DUF2203 domain-containing protein (Phycisphaerae): a 74-residue minibinder, residue by residue

The target is the DUF2203 domain-containing protein from Phycisphaerae.

Target sequence: MDAFETASLSGLSSVAGRKLFSLAEANRALILVRRVTADMVQAYTHLRQLHDLCRMLESKGRVNEAKKNRQAYTVINERLADLNEELEKIGCEIKDYHLGLVDFPSLFNGKEIFLCWKLGEEQIDHWHAVDEGYTGRRPIADLYHPA

Starting binder: MSEELRKRLEELKEEVKEKAAKKIEELEAKGSAMTSKERIHLQFLKDIKNRAAALEVDEASQDELEVLMDFVQQ

Structure prediction before any mutation:
């Protein structure tokens, strides 16, 4: 049996309504996901900068300038929410907006796992259990050659 | 810096960390039910908790702690 299955082959693979990726499917999705994720990391950085700017302006009594920047903050926040929805439509989820960490739900030998990718990595080479995160990620090779 | 101010700022630092951790726990309990905006808010809370934890209390840090507290109270 192929250790990686696709959600299009089985209804049980979408118990939470979530697409399950094979490794090949997840790597193909990276063409778009990498661009969306880069935009999200950049937008999140901008959001943090606007928040800090608003605080500085308010502390100096520059309330009208702070108000303009809070409006810009709202726009960026909405953009981030839209980018999240783009990833959801693809079937993956960003888990860290600083690192650009994205999890792809997958199935290995009947057990749900996450294929784990970080912005800047050429391809998906890592996985982790559903109850672990980035610090628990392991090379995919370990799935085929367990100790 | 006065000892009284230092003590107050240390208490504020711990309060920020505690309130952020509580809100993080509440949001994480939603799991897949979190909205997109809630996921962004969760990242902000984690950043605030980390910023508060890394902060060494001194006179320059008072403004930073007050901003972080305002955020976690919203």
């Amino acid at each position: 049996m192929d250790a990686f299955e696709t959600a299009s082959l089985s209804g049980l693979s979408s118990v939470a309504g979530r697409k399950l990726f094979s490794l090949a499917e997840a790597n193909r999705a990276l063409i778009l996901v990498r661009r969306v994720t880069a935009d999200m990391v950049q937008a999140y950085t901008h959001l943090r900068q606007l928040h800090d700017l608003c605080r500085m302006l308010e502390s100096k009594g520059r309330v009208n300038e702070a108000k303009k920047n809070r409006q810009a903050y709202t726009v960026i926040n909405e953009r981030l929410a839209d980018l999240n929805e783009e990833l959801e439509k693809i079937g993956c989820e960003i888990k860290d907006y600083h690192l650009g960490l994205v999890d792809f739900p997958s199935l290995f030998n009947g057990k749900e796992i996450f294929l784990c990718w970080k912005l800047g990595e050429e391809q998906i080479d890592h996985w982790h259990a559903v109850d672990e995160g980035y610090t628990g990620r392991r090379p995919i090779a370990d799935l085929y050659h367990p100790a | 810096m006065s000892e009284e101010l230092r003590k107050r700022l240390e208490e504020l630092k711990e309060e920020v960390k505690e309130k952020a951790a509580k809100k993080i726990e509440e949001l994480e309990a939603k799991g897949s039910a979190m909205t997109s905006k809630e996921r962004i808010h969760l990242q902000f809370l984690k950043d605030i908790k980390n910023r508060a934890a890394a902060l060494e209390v001194d006179e320059a840090s008072q403004d930073e702690l007050e901003v972080l507290m305002d955020f976690v109270q919203q």

Everything below is computed, not measured: a model predicts the structures and scores the interfaces, and the binding changes come from those scores.

1. Per the model, L68E with D70S probably enhances recognition of the target, so the pair is carried forward. Both positions are on the binder's helix 3, and neither L68 nor D70 holds a steady target contact in the starting design. Afterwards S70 still has none, and E68 sits near the target's D52, a like charge that should not help. The contacts therefore don't explain the gain.

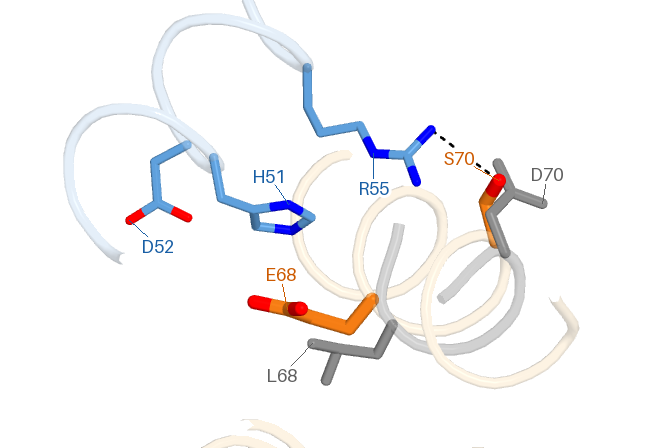
L68E and D70S near the target's H51, D52 and R55, with old side chains in gray, new ones in orange and the target's in blue. Only one of the repeated predictions is pictured each time, with dashes for its possible hydrogen bonds; only those that persist from model to model count as bonds in the text.

2. Variant I40Q, Q43H -> a large loss in predicted affinity, and the incumbent stays. Both residues are on helix 2. I40 packs against the target's L80 and Y97. Q43 touches Y44, D96 and Y97, with its backbone hydrogen-bonded to Y44 and its side chain to the backbone of Y97. With both replaced, the model can't settle on a reliable placement. Polar Q40 is probably a poor substitute for a greasy side chain against L80, but the pair can't be separated.

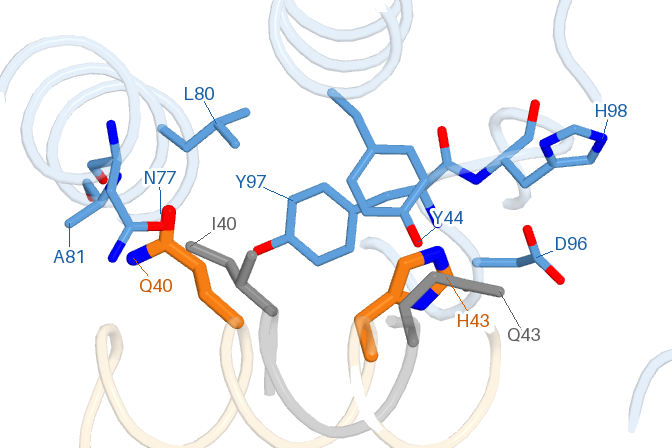
I40Q and Q43H beside the target's Y44, L80, A81, D96 and Y97.

3. The effect of I40K with D47P on binding, judged against the running best, is a large predicted reduction, so neither is kept. I40 has the L80 and Y97 contacts just described. D47, further along helix 2, hydrogen-bonds to the target's Y44 and forms a salt bridge with its R48. The variant has no dependable pose. Proline has no acid to pair with R48 and tends to disrupt helices, while K40 puts a charge in a greasy spot; either could be responsible.

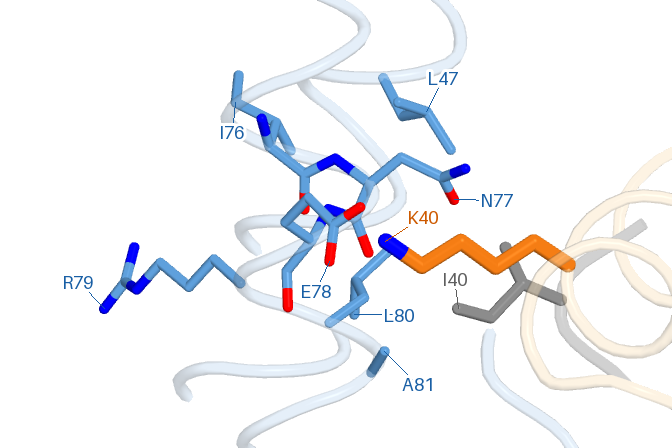
I40K laid onto the earlier design's pose, near the target's L47, E78, L80 and A81.

4. Per the model, K37F with I40M probably impairs recognition of the target, and badly; the incumbent stands. K37, on helix 2, makes a salt bridge with the target's E78, which phenylalanine can't do. Methionine at 40 is still hydrophobic, but it is longer and more flexible than isoleucine. The interface is no longer predicted with confidence. Losing the charge pair is a plausible cause, though M40 may contribute.

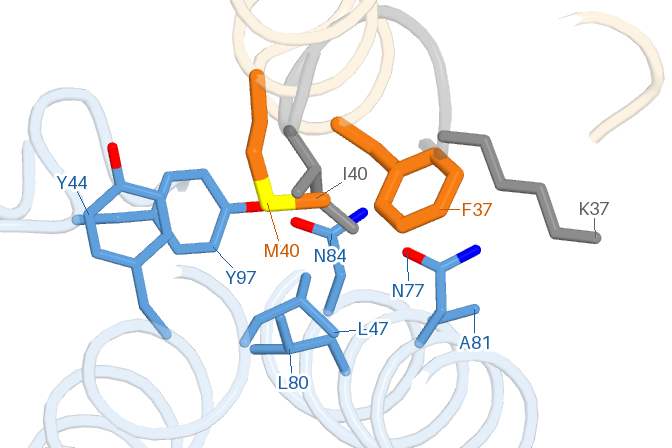
K37F and I40M near the target's N77, L80, A81, N84 and Y97.

5. Variant Q43N, D47R -> a large predicted affinity loss, and the design reverts to the incumbent. N43 is one carbon shorter than the glutamine that reaches Y44, D96 and Y97. R47 reverses the charge of the aspartate that pairs with the target's R48, so two positive groups would now face each other. That repulsion is a likely contributor, but the model gives no trustworthy pose in which to check it.

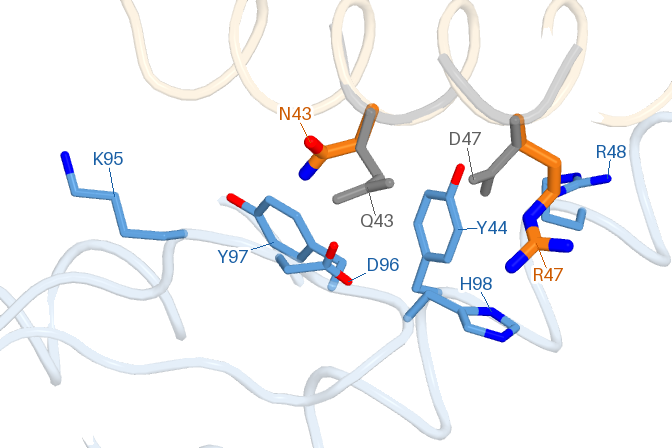
Q43N and D47R laid onto the earlier design's pose, near the target's Y44, R48, D96, Y97 and H98.

6. The effect of K37G with Q43N on binding, judged against the running best, is again a large predicted reduction; nothing is carried forward. Glycine removes the whole side chain that pairs with the target's E78, and it also tends to loosen helices. N43 keeps the amide of Q43 but has less reach towards Y97. The predicted complex loses its definition, and the shared blame can't be divided.

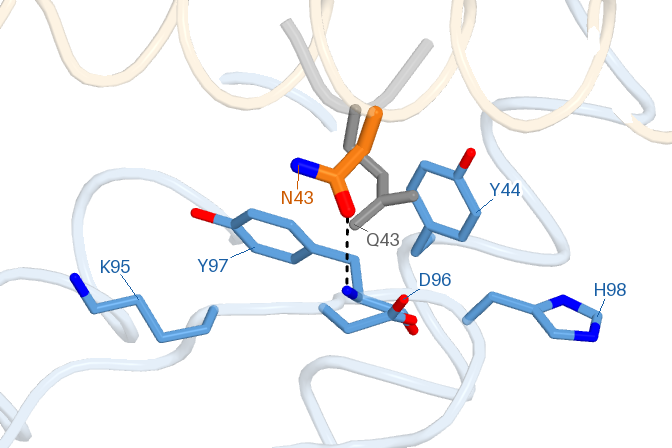
Q43N near the target's Y44, K95, D96, Y97 and H98.

7. Per the model, Q43L with F71N probably impairs recognition of the target by a wide margin, so the incumbent remains. L43 is similar in size to glutamine but can't hydrogen-bond to the backbone of the target's Y97. F71, on helix 3, packs on the target's H51, and asparagine swaps that aromatic ring for a small polar group. No reliable pose emerges. Each replacement gives up something useful, and the pair doesn't show which matters more.

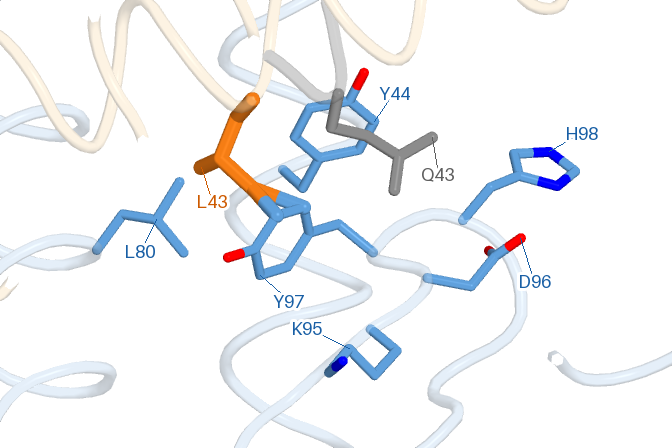
Q43L near the target's Y44, L80, D96, Y97 and H98.

8. Variant K37R, F71L -> a predicted affinity loss, plain rather than large, and the incumbent is retained. This time the pose holds. R37 keeps its positive charge but only grazes the target's N77 and E78, without the salt bridge K37 had. L71 still packs on H51. Elsewhere, Q43 loses its backbone hydrogen bond to Y44, and D47 no longer packs on R48. The missing salt bridge is a reasonable suspect, though not an isolated one.

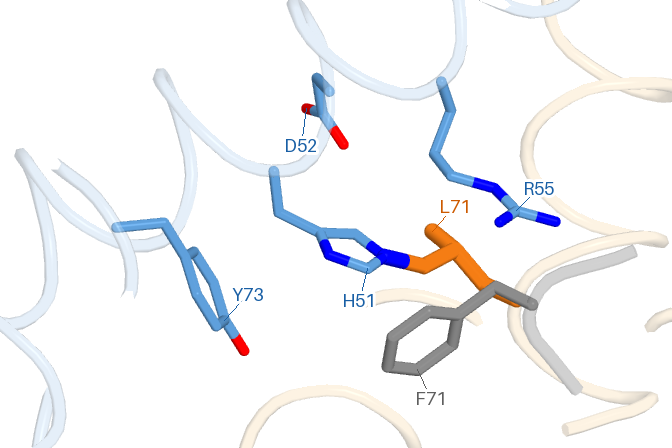
F71L near the target's H51, D52, R55 and Y73.

9. The effect of K17M with I40V on binding, judged against the running best, is a large predicted improvement, and both become part of the new incumbent. K17 is on helix 1 and touches nothing on the target, before or after. V40 keeps the packing on L80 and Y97 with a slightly smaller side chain. Around it, R51 now packs on the target's R55, V67 on E58, and S70 hydrogen-bonds to R70, while a few helix 2 contacts disappear. Valine may fit this spot better, but M17 could also be contributing.

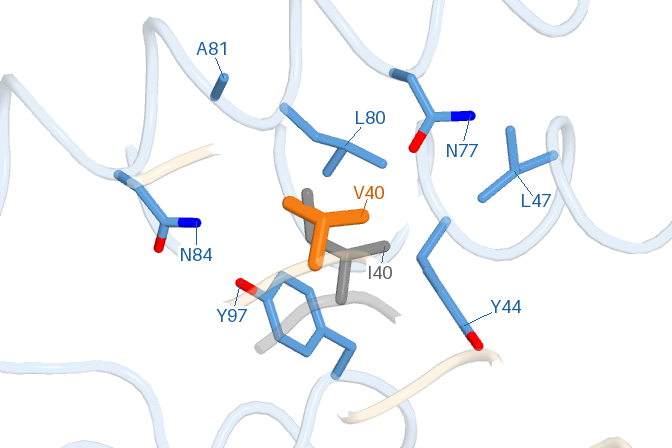
I40V near the target's Y44, L47, L80, A81 and Y97.

10. Per the model, R39D with F71Q probably impairs recognition of the target severely, so the incumbent is kept. R39, on helix 2, forms a salt bridge with the target's E93; aspartate would set negative against negative. F71 now packs on H51, C54, R70 and Y73, and glutamine offers no ring for that pocket. The model can't place the variant reliably. Charge repulsion at 39 is a likely factor, with the loss at 71 not ruled out.

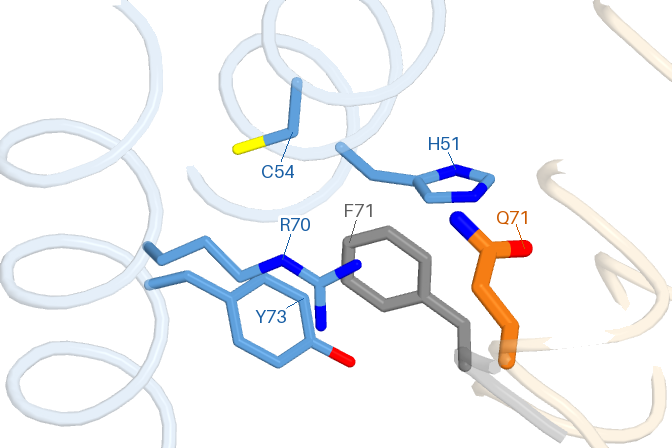
F71Q laid onto the earlier design's pose, near the target's H51, C54, R70 and Y73.

11. Variant L5E, H41R -> a predicted affinity gain, and the pair joins the incumbent. Position 5 is on helix 1 and position 41 on helix 2, and neither has a steady target contact before or after. The one change at the interface is that the backbone of Q43 regains its hydrogen bond to the target's Y44. Why these replacements would bring that about isn't visible in the contacts.

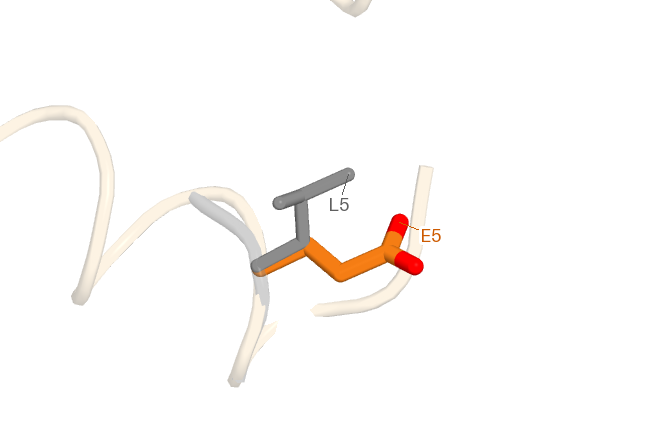
L5E on the binder's helix 1, with no target residue close enough to be drawn.

12. The effect of E68S with S70W on binding, judged against the running best, is a large predicted reduction, so both are dropped. By now E68 makes a salt bridge with the target's R55 and a hydrogen bond to H51, while S70 hydrogen-bonds to R70. S68 keeps only the H51 bond. W70 packs on R70 instead of hydrogen-bonding to it. Losing the E68 charge pair probably hurts, but the bulky tryptophan may too.

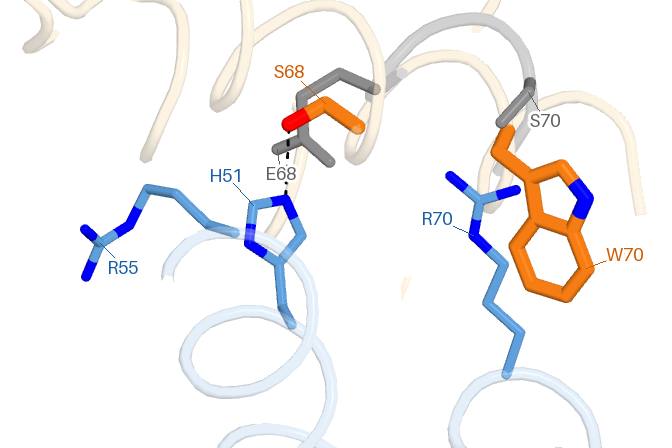
E68S and S70W near the target's H51, R55 and R70.

13. Per the model, S36T with S70A probably impairs recognition of the target strongly; the incumbent stays. S36, on helix 2, packs on A81 and its backbone hydrogen-bonds to N84. T36 packs on both residues but loses that bond. A70 can't hydrogen-bond to R70 through its side chain and only brushes R55. These are small changes for so large a drop, and although two hydrogen bonds are gone, the contacts explain it only in part.

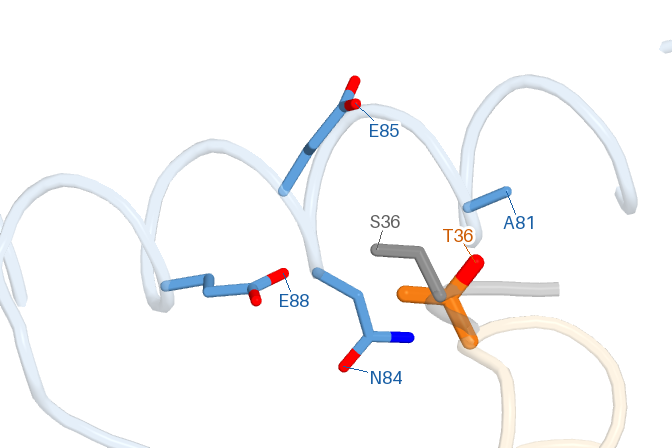
S36T near the target's A81, N84, E85 and E88.

14. Variant K37R, Q43W -> a large loss in predicted affinity, with the incumbent unchanged. R37 does form a salt bridge with the target's E78, where K37 had been packing on A81. W43 touches more of the target than Q43 did, adding K95 and D96. But the backbone bond from position 43 to Y44 is lost, as are S36's bond to N84 and R39's salt bridge with E93. The much larger tryptophan may disturb its neighbours, so more contact at one position isn't necessarily a better interface.

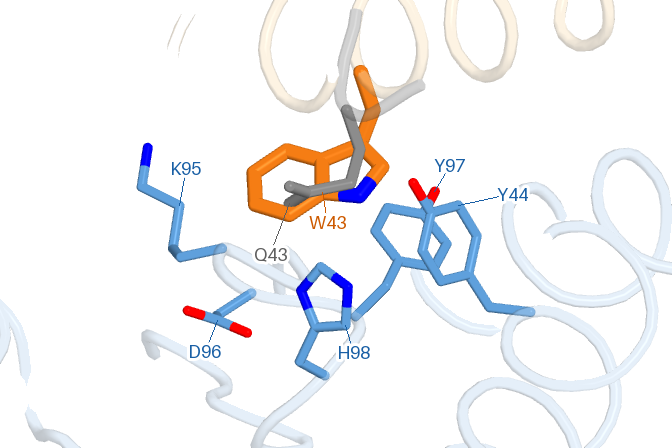
Q43W near the target's Y44, K95, D96, Y97 and H98.

15. The effect of D47Y with F71L on binding, judged against the running best, is a large predicted reduction, and neither is adopted. D47 hydrogen-bonds to the target's Y44 and H98. Tyrosine is far bulkier and carries no charge. L71 replaces the ring that packs on H51, C54, R70 and Y73. The pose is no longer reliable. The size of Y47 is a plausible problem, but L71 changed at the same time.

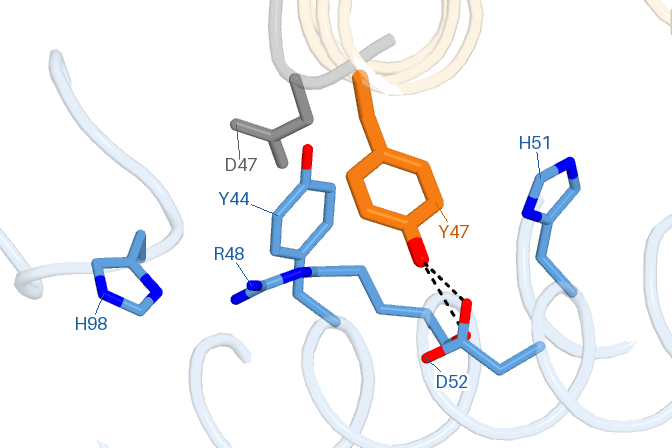
D47Y near the target's Y44, R48, H51, D52 and H98.

16. Per the model, S36Y with E64Y probably impairs recognition of the target heavily, so the incumbent holds. Y36 gains packing on N84, E85 and E88 and a hydrogen bond to E88, but the backbone bond to N84 is lost. On helix 3, Y64 loses E64's packing on S59, and the nearby D63 and V67 lose contacts as well. One reading is that the bulkier side chains cost helix 3 some of its fit.

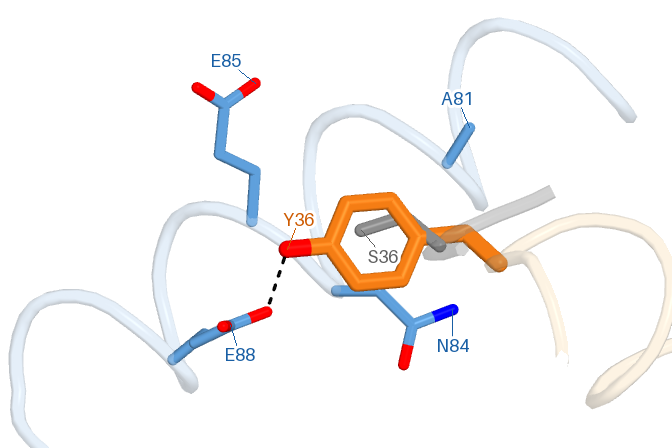
S36Y near the target's A81, N84, E85 and E88.

17. Variant Q43N, D47R, the same pair as in paragraph 5 but now on the improved background -> a large predicted affinity loss once more, and the incumbent stays. Q43 still bonds to Y44 through its backbone and packs on Y44 and Y97; D47 hydrogen-bonds to Y44 and H98. Again no dependable pose results. The changes gained since then don't rescue this pair, which fits R47 being poorly suited beside the target's R48.

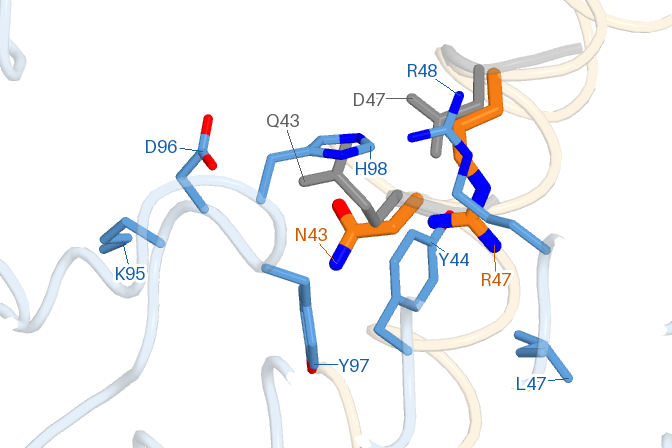
Q43N and D47R laid onto the earlier design's pose, near the target's Y44, R48, D96, Y97 and H98.

18. The effect of Q43D with V67Q on binding, judged against the running best, is a large predicted reduction; both are discarded. D43 is shorter than glutamine and negatively charged. V67, on helix 3, packs on the target's R55, E58 and S59, and glutamine is longer and polar. The model loses confidence in the complex. The new charge at 43 is one possible reason, and the loss of a compact hydrophobic residue at 67 is another.

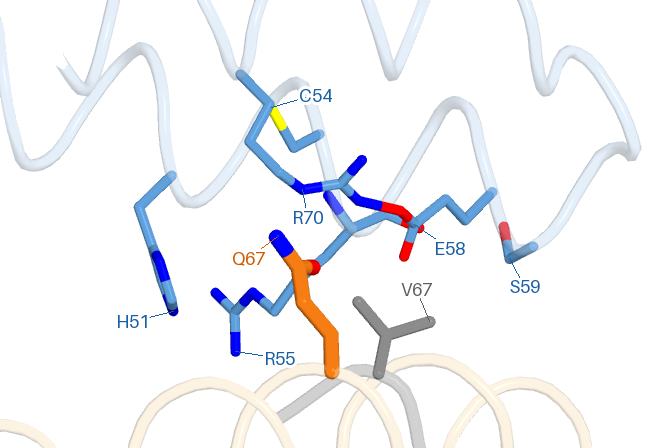
V67Q near the target's H51, R55, E58, S59 and R70.

19. Per the model, E64K with F71R probably impairs recognition of the target greatly, and the incumbent is kept. E64 packs on S59, and K64 reverses its charge. F71 packs on H51, C54, R70 and Y73; arginine there loses the ring and brings a positive charge towards the target's own R70. That is a likely source of trouble, though no reliable pose confirms it and K64 may share the blame.

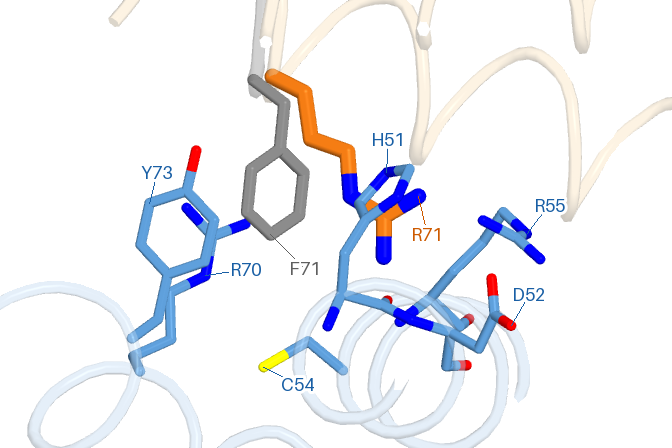
F71R laid onto the earlier design's pose, near the target's H51, C54, R55, R70 and Y73.

The overall best is therefore the incumbent from paragraph 11: the starting binder plus L5E, K17M, I40V, H41R, L68E and D70S. It is predicted to bind far better than the start.

Final binder: MSEEERKRLEELKEEVMEKAAKKIEELEAKGSAMTSKERVRLQFLKDIKNRAAALEVDEASQDELEVEMSFVQQ

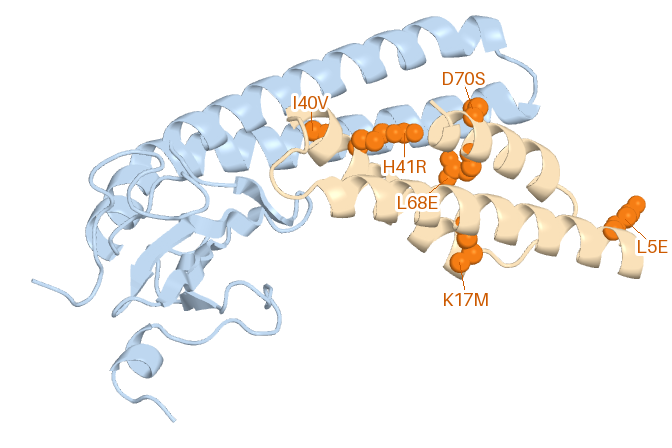
The whole final complex, with the target in pale blue, the binder in pale orange and the side chains that differ from the start as orange spheres.

What does this target want from a binder? The predictions favor a helix 2 that combines one greasy contact with several polar ones. Position 40 should be a compact, branched hydrophobic residue against the target's L80 and Y97: valine or isoleucine holds up, while Q, K and M all appear in failed pairs. Keep glutamine at 43, where H, N, L, D and W each coincide with a large loss. Keep an acid at 47, near Y44, R48 and H98, and avoid P, R and Y. A positive charge at 39 suits E88 and E93. Lysine is the safest choice at 37 and a small serine at 36, though both were only ever tested in pairs.

On helix 3, the predictions favor phenylalanine at 71, in the pocket formed by H51, C54, R70 and Y73; L, N, Q and R all come with losses. They also favor valine at 67, glutamates at 64 and 68, and serine at 70. F44 packs on H51 and Y73 in the final design, but it was never varied, so its importance is untested.

Avoid placing like charges together, and don't add bulk just to gain contacts. Positions 5, 17 and 41 are reminders that replacements away from the interface can accompany predicted gains that the contacts don't explain. Since every variant changed two residues at once, treat each single-position lesson as a lead, not a proof.